# An antibody against a helical face of a Pedobacter DUF6706 protein

An asparagine near the end of a helix marked the centre of this site, with an isoleucine beside it and acidic residues on either side. The target was a DUF6706 family protein from Pedobacter, possibly a single domain of it, and the binder was an antibody Fv. Every structure and binding outcome here was computed, not measured.

Target: MTIGNYIKSKLNKFQFSIEDAELEAELINQDLSAATEYTKDHLIPIKKVLISIIPELLLAPDISEGDFSIKYKVDGIKAYYSLLCNDTGLPDIYNPSQDAIVDRSDIW

Starting Fv: VH: EVQLLESGGRLVQPGGSLTLSCAASGFTFGDRSMSWLRQAPGKGLEWVSGILRDGSRTYYAASVKGRFTISRDNSKNTLYLQMNSLTADDTAVYYCAKGGENFPGIAYLAYWGQGTLVTVSS VL: DIQMTQSPSTLSASVGDRVNITCRASQSIRRHLAWYQQKPGKAPKFLMYKGSYLDTGVPSRFSGSGSGTEFTLTISSLQPDDFATYYCQHVLKPPYTFGQGTKVEIK

Modelled complex:
């Protein structure tokens, strides 16, 4: 399966989707292409792509409200996002104290 | 230590051609996407072109598309920019650049060379 | 293409001042914004990604905010080393255009 289809499959498990053009733009930031065949060497870069995508999906204003399934979907994908941040060392924007970055003003 | 060194900038006539090179060291060149950027004297930054690590995809600013070609030789750790049909608007310092560890693509440019000057004068 | 516009073009400030630099995109770029610092005769230095996350070694007096079309770079207490030109760049999709720059000068 391609990298693009792998990422779409992961998002679809949480009932989220992404447009092909948006996915390709995010993949470029990780030096990836959606058409490339997925291998285990792509796992960490793909996790970083998902870390970039998930917060943007949660800001979409057209998510239907007033349904218990909406809250369940959001909680599920936020839990997944937290695991991705732990695996990659990138900051978790929903829990910033866990991934605190040391101030390096004396270095710079 | 990441080092990027541009070369080949010189004075050329309008309509002329020129190839720039960027010698890379201090990282595994074949594992990283690369970008060219430019800055006209006294002016702002402009992103010019980007190429993925294996050369499979290339991207260009509208101002240079069809005239410039980005390429790479991973066996020589060298990035290239072939510039054709040059005009005075192409006069600039040209930089090669790469992304950092967290965003190794062609946009978030953490490492830059010192630049090489191209002057197009009639 | 997405156009990026910075304001002000030039800003005069004293050491210790709070400085704000604004960047506006011609269409939503969500949080896909980078900031750079450039001193005369030198290559740009990368400051932050995603509009607000500092690169390694960038002092904590630098901060960023905003999403969509409006973004702000703030220097909470200007230091002598901070007199430079600052650029925003959208990183949503190629081509990755820059703002025209904001020069921060000593008063």
């Amino acid at each position: 399966m391609t990298i693009g289809n792998y990422i779409k499959s992961k998002l679809n498990k949480f009932q989220f989707s992404i447009e092909d053009a948006e996915l390709e733009a995010e993949l470029i930031n990780q030096d990836l292409s959606a058409a490339t065949e997925y291998t285990k060497d792509h796992l960490i870069p793909i996790k970083k792509v998902l870390i970039s995508i998930i917060p943007e999906l949660l800001l979409a204003p057209d998510i239907s409200e007033g349904d218990f399934s909406i809250k369940y979907k959001v909680d599920g994908i936020k839990a997944y996002y937290s695991l991705l941040c732990n695996d990659t060392g990138l900051p978790d924007i929903y829990n910033p104290s866990q991934d605190a970055i040391v101030d390096r003003s004396d270095i710079w | 230590e990441v080092q990027l060194l541009e070369s080949g900038g010189r004075l050329v006539q309008p309509g002329g051609s020129l190839t720039l090179s960027c010698a890379a060291s201090g990282f595994t060149f074949g594992d990283r996407s690369m970008s060219w950027l430019r800055q006209a004297p006294g002016k702002g930054l402009e992103w010019v072109s980007g190429i993925l690590r294996d050369g499979s995809r290339t991207y260009y600013a509208a101002s240079v598309k069809g005239r410039f070609t980005i390429s790479r030789d991973n066996s020589k750790n060298t990035l290239y920019l072939q510039m054709n049909s040059l005009t005075a608007d192409d006069t600039a310092v040209y930089y090669c650049a790469k992304g950092g560890e967290n965003f190794p693509g062609i946009a978030y440019l953490a490492y830059w060379g010192q630049g090489t000057l191209v002057t197009v004068s009639s | 293409d997405i156009q990026m516009t910075q304001s002000p073009s030039t800003l005069s400030a004293s050491v210790g001042d709070r400085v704000n630099i604004t960047c506006r995109a011609s269409q939503s770029i969500r949080r896909h914004l980078a900031w750079y610092q450039q001193k005369p005769g030198k290559a740009p230095k990368f400051l932050m990604y995603k509009g607000s996350y500092l690169d390694t070694g960038v002092p904590s007096r630098f901060s960023g905010s905003g999403s969509g079309t409006e973004f702000t770079l703030t220097i909470s207490s200007l230091q002598p080393d901070d007199f430079a030109t600052y650029y925003c760049q959208h990183v949503l999709k190629p081509p990755y255009t820059f703002g025209q720059g904001t020069k921060v000068e000593i008063k």

Numbering runs sequentially along the target, the heavy chain (HC) and the light chain (LC). At the start, HC CDR3 lay over target Ile28, Asn29 and Gln30, HC Ser33 and Arg53 held target Asp31, and LC CDR1 faced target Glu22, Glu26 and Glu56. Each round was built on, and compared with, the best design so far, called the baseline.

## Around target Asn29 and the acidic flank

Round 1 combined HC D31N + A107F + Y108I with LC T56R. HC Tyr108 had packed against target Asn29, HC Asp31 and Ala107 had only grazed the target, and LC Thr56 had made no lasting contact. The set was predicted to worsen binding and was dropped. The variant could not be placed reliably. Losing the tyrosine ring may have mattered, but no single replacement could be blamed.

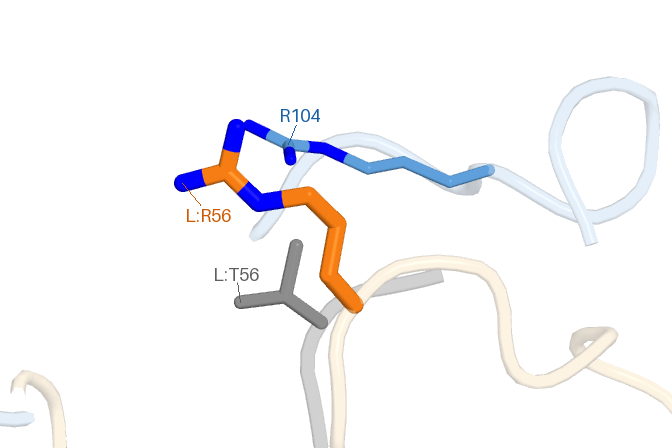
LC T56R near target Arg104, overlaid on the earlier pose, with the old side chain gray, the new one orange and target residues blue. Throughout, dashed lines are the polar contacts of just the one model drawn; the discussion ignores those that don't recur across predictions.

Round 2 made HC G105M, at a glycine whose backbone hydrogen-bonded to that of target Asn29. Against the baseline, predicted binding was far weaker, and no dependable pose emerged. Main chains this close probably left little room for a side chain, or the loop needed angles that only glycine adopts easily.

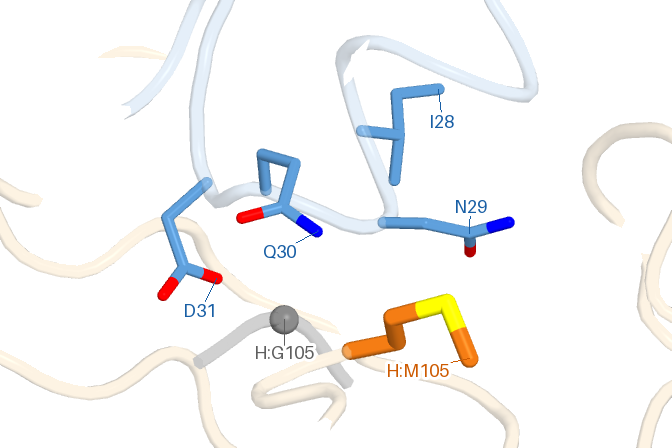
HC G105M beside target Ile28, Asn29, Gln30 and Asp31.

Round 3 made LC R30K. The arginine had packed against target Glu22 and Glu56 and formed a salt bridge with Glu22. Carrying lysine, the binder was expected to attach about as firmly, so the baseline stood. Lysine kept the salt bridge and the packing on Glu56, suggesting that either long, basic side chain could do this job.

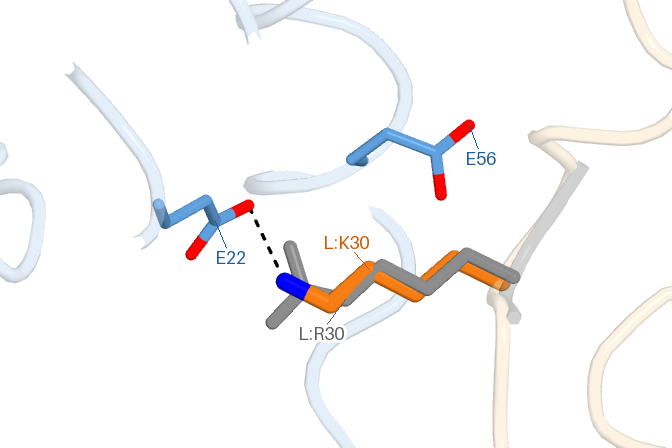
LC R30K with target Glu22 and Glu56.

Round 4 joined HC G105I + I106L to LC V91Y + L92Y. Besides the backbone bond from HC Gly105, this involved the packing of HC Ile106 on target Ile28 and the faint contacts of LC Val91 and Leu92 with target Asn29 and Ala25. According to the prediction, the binder became far worse at holding the target, with no trustworthy pose. Given round 2, losing the glycine could have been enough, leaving the other replacements unjudged.

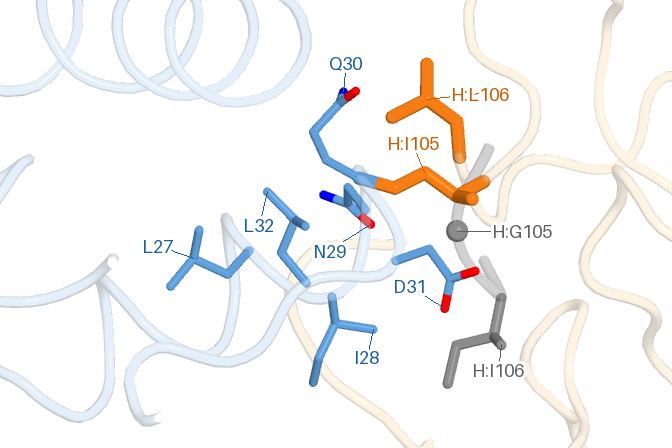
HC G105I + I106L against the target stretch from Leu27 to Leu32.

## Contacts with target Leu90 and Ile28

Round 5 made HC N102L. The asparagine had packed on target Leu90 and made a backbone hydrogen bond to target Gln30. In this variant the modelled interaction was weakened, and its pose was uncertain. Leucine might seem a natural partner for Leu90, but a wholly nonpolar group perhaps sat poorly so near target Gln30 and Lys48.

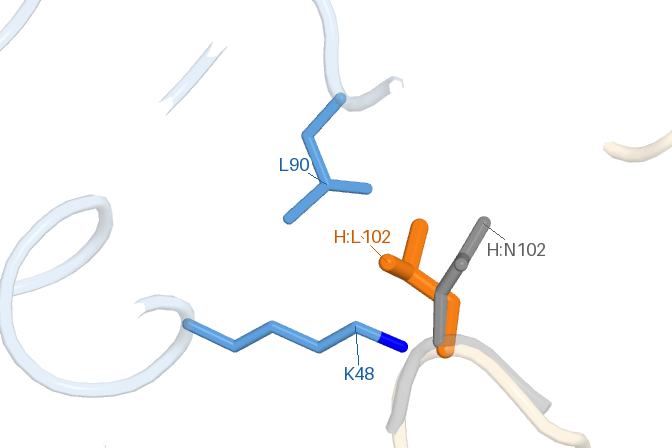
HC N102L, laid onto the earlier pose, with target Lys48 and Leu90.

Round 6 made HC I106S, at the isoleucine resting on target Ile28. This replacement worsened predicted binding and left the antibody without a settled position. A small hydroxyl side chain was presumably poor cover for a hydrophobic partner.

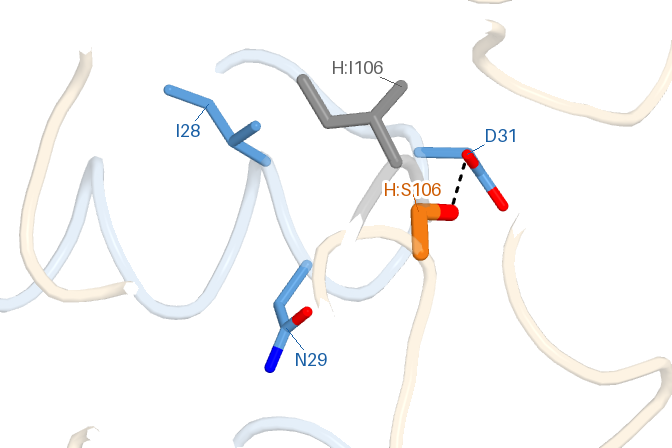
HC I106S near target Ile28, Asn29 and Asp31.

Round 7 made HC Y59R in CDR2, where the tyrosine also packed on target Ile28. Compared with the baseline, computed binding was far weaker, and no reliable pose was found. The likeliest reading was that a charged group was unwelcome beside Ile28, even with target Glu24 nearby.

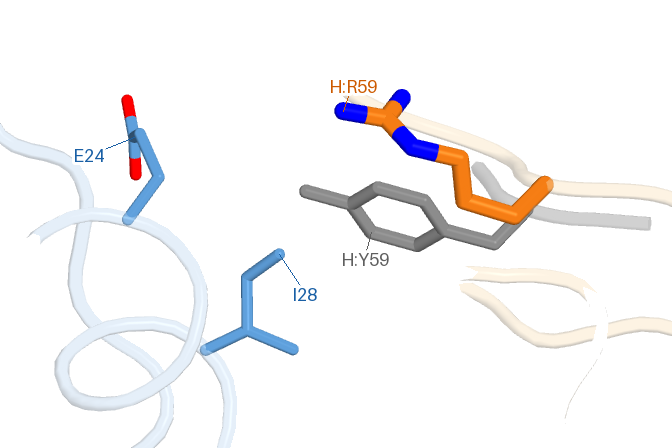
HC Y59R with target Glu24 and Ile28.

Round 8 made LC Y96P, at a CDR3 tyrosine that only brushed target Ile28 and Asn29. With proline there, the binder was expected to attach less firmly, and its placement was unclear. Such light contacts did not explain the loss. The ring may have supported the neighbouring loops where the two chains meet.

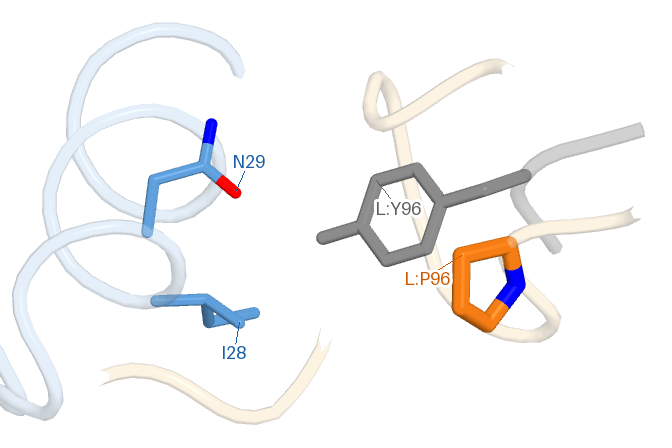
LC Y96P near target Ile28 and Asn29.

Round 9 made HC I106P, again at the isoleucine packed on target Ile28. The prediction had the binder holding the target better, and this became the baseline. Proline packed on Ile28 just as isoleucine had, so the contacts alone did not account for the gain. Unlike serine, it probably preserved a nonpolar surface while also stiffening the loop next to HC Gly105.

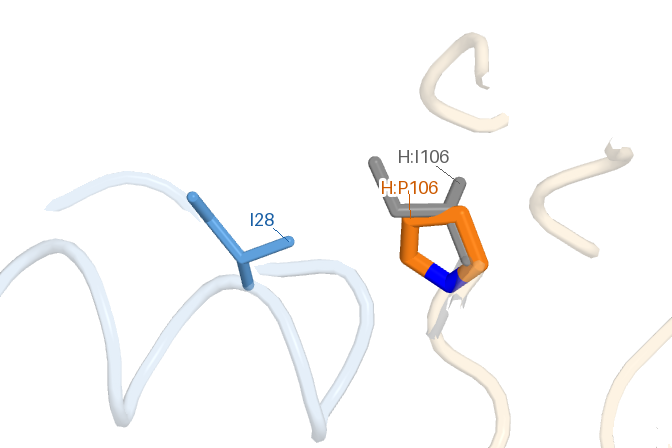
HC I106P against target Ile28.

## Between target Lys48 and the glutamates

Round 10 made HC N102Y. In the new baseline, the asparagine hydrogen-bonded to target Lys48 as well as keeping its Gln30 and Leu90 contacts. The predicted interaction was weakened, and the replacement was discarded. Tyrosine retained the Gln30 backbone bond and Leu90 packing but lost Lys48. Elsewhere, the backbone bond from HC Ser33 to target Asp31 and a salt bridge from LC Arg31 to target Glu56 disappeared, hinting that the rigid ring had nudged the whole antibody.

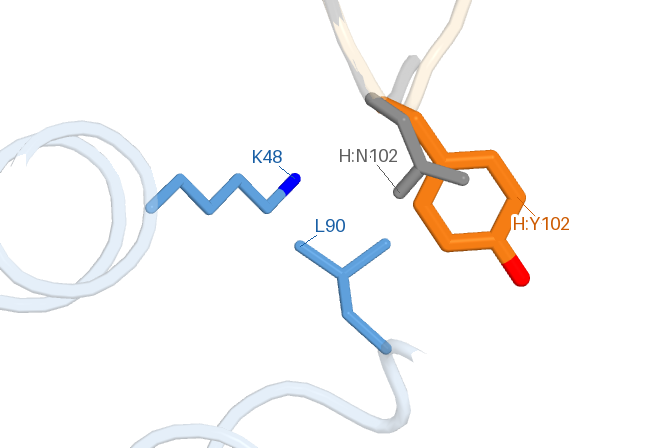
HC N102Y with target Lys48 and Leu90.

Round 11 combined HC Y59Q + E101D + G105S with LC R30T. HC Tyr59 had packed on target Ile28, HC Glu101 had skimmed target Lys48, HC Gly105 had bonded to target Asn29, and LC Arg30 now paired with both target Glu22 and Glu56. Together these greatly worsened predicted binding, and no credible pose remained. Several contacts were at stake at once, although the result fitted the idea that even serine was too much at HC 105.

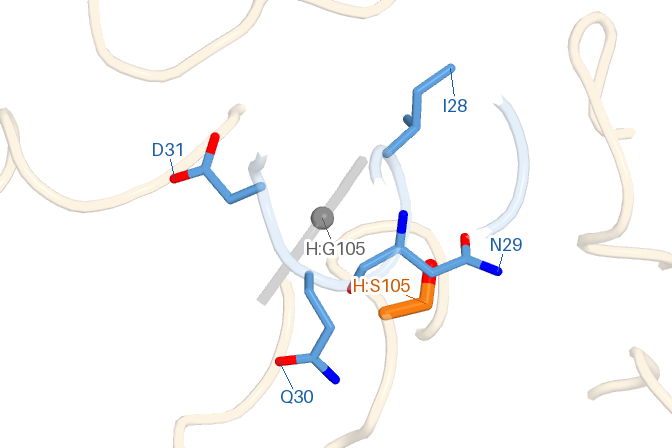
HC G105S, overlaid on the earlier pose, beside target Ile28, Asn29, Gln30 and Asp31.

Round 12 combined HC F103M + Y108P with LC R30A + L92I. HC Tyr108 had packed on target Asn29 and LC Arg30 had bridged the glutamates, while HC Phe103 and LC Leu92 had touched the target only lightly. Relative to the baseline, modelled binding was far weaker, and the pose was unresolved. Alanine offered nothing in place of the salt bridges, and proline may have distorted the base of HC CDR3, but their effects could not be separated.

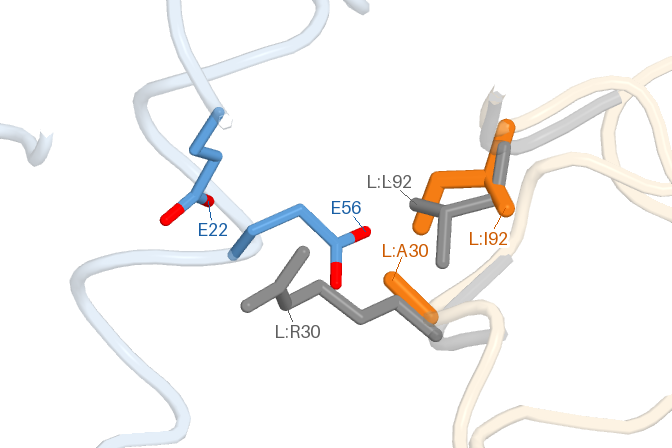
LC R30A + L92I, laid onto the earlier pose, with target Glu22 and Glu56.

Round 13 brought together HC L52F + P104R and LC R30Y + H32F. HC Leu52 had hardly reached target Ile28, Asp31 and Leu32, and HC Pro104 had packed on target Gln30 and Asp31. LC Arg30 had held its salt bridges, and LC His32 had packed against and hydrogen-bonded to target Glu26. Carrying all four, the binder was predicted to attach more firmly, and it became the baseline.

The pose shifted. HC Phe52 packed properly on target Ile28, Asp31 and Leu32. HC Arg104 kept Gln30 and added a main-chain bond to target Asn29, though its charge sat close to target Lys48. LC Tyr30 hydrogen-bonded to target Glu19 and packed on Glu19 and Glu22, while LC Phe32 lay across target Glu22, Ala25 and Glu26. LC Arg31 gained packing on target Glu56, and LC Lys50 a salt bridge to Glu26.

In exchange, HC Tyr59 left Ile28, HC Asn102 lost Lys48, and HC Ser33 lost its backbone bond to Asp31. Broader aromatic cover of the helix plausibly outweighed these losses, but the credit belonged to the set.

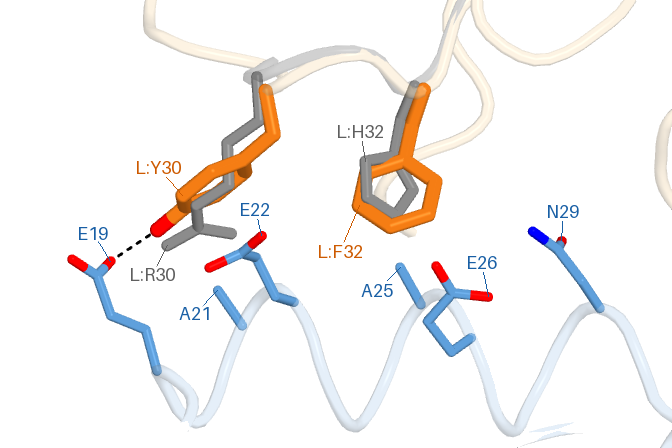
LC R30Y + H32F with target Glu19, Ala21, Glu22, Ala25, Glu26 and Asn29, the old binder laid onto the new pose.

## The heavy-chain rim and target Gln30 and Asp31

Round 14 made HC T28S, at a CDR1 threonine with no persistent target contact. According to the prediction, the binder was about as good at holding the target, and threonine stayed. Serine made no steady contact either, as might be expected of a conservative change outside the interface.

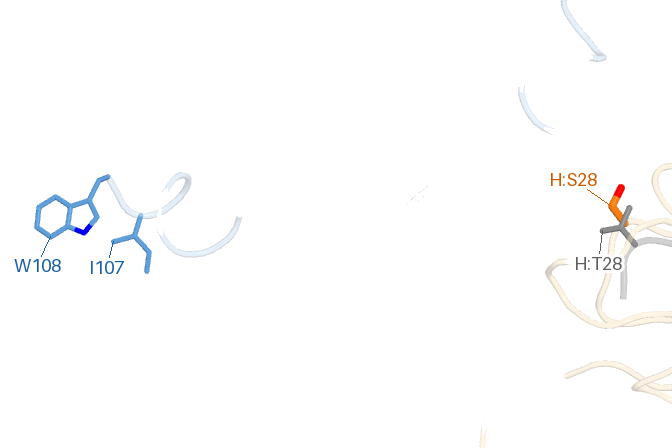
HC T28S with target Ile107 and Trp108.

Round 15 made HC N102R, where the asparagine now retained only its backbone bond to target Gln30. The computed interaction was strengthened, and the variant became the baseline. Arginine kept that bond and restored packing on target Leu90. HC Glu101 regained a backbone bond to target Lys48, and HC Arg104 packed on target Pro45. A flexible stem with a polar tip may have suited this spot better than leucine or tyrosine, although those were tried before the pose shifted.

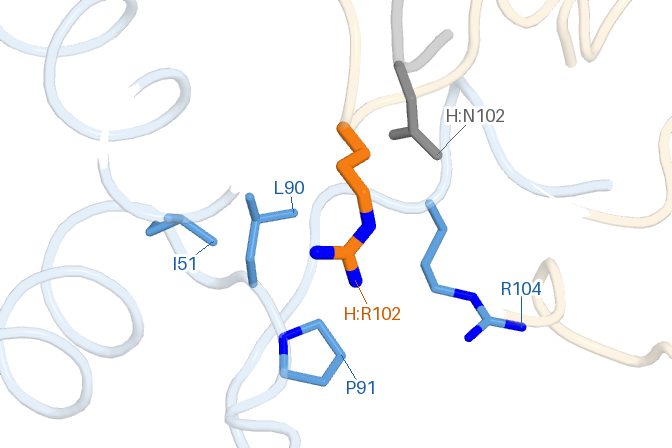
HC N102R with target Ile51, Leu90, Pro91 and Arg104.

Round 16 made HC S33G, at a serine hydrogen-bonded to target Asp31. This worsened predicted binding and was not kept. Glycine scarcely reached Asp31. The salt bridge from HC Arg53 to Asp31 also went, as did the packing of HC Arg104 on target Pro45 and HC Pro106 on target Ile28. The hydroxyl had probably helped fix the aspartate and seat the surrounding loops.

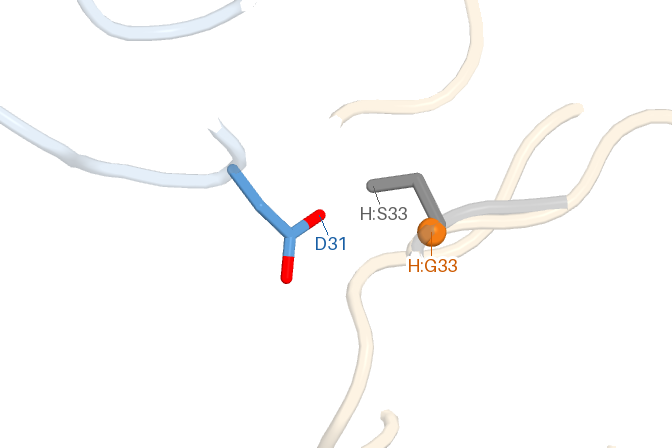
HC S33G beside target Asp31.

## The assembled interface

The best design came from round 15 and carried HC L52F + N102R + P104R + I106P with LC R30Y + H32F. It was predicted to bind far better than the start, with a confidently modelled interface.

Final Fv: VH: EVQLLESGGRLVQPGGSLTLSCAASGFTFGDRSMSWLRQAPGKGLEWVSGIFRDGSRTYYAASVKGRFTISRDNSKNTLYLQMNSLTADDTAVYYCAKGGERFRGPAYLAYWGQGTLVTVSS VL: DIQMTQSPSTLSASVGDRVNITCRASQSIYRFLAWYQQKPGKAPKFLMYKGSYLDTGVPSRFSGSGSGTEFTLTISSLQPDDFATYYCQHVLKPPYTFGQGTKVEIK

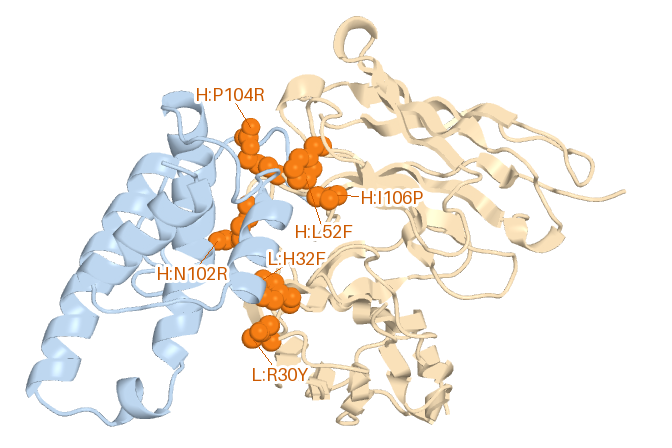
The final complex, with the target pale blue, the binder pale orange and side chains that differ from the start as orange spheres.

At the centre, the predictions favored main-chain pairing with target Asn29, with glycine at HC 105 and tyrosine packing from HC 108. Target Ile28 was best served by nonpolar cover, from proline at HC 106 and, within a combined change, phenylalanine at HC 52. Target Asp31 called for the hydroxyl of HC Ser33 and the charge of HC Arg53, while a long, flexible arginine suited HC 102 beside target Leu90.

On the acidic flank, the favored arrangement laid aromatic rings from LC 30 and 32 on the helix, with LC Arg31 and Lys50 pairing with target Glu56 and Glu26. The predictions argued against any side chain at HC 105, serine at HC 106, arginine at HC 59, leucine or tyrosine at HC 102, glycine at HC 33 and proline at LC 96.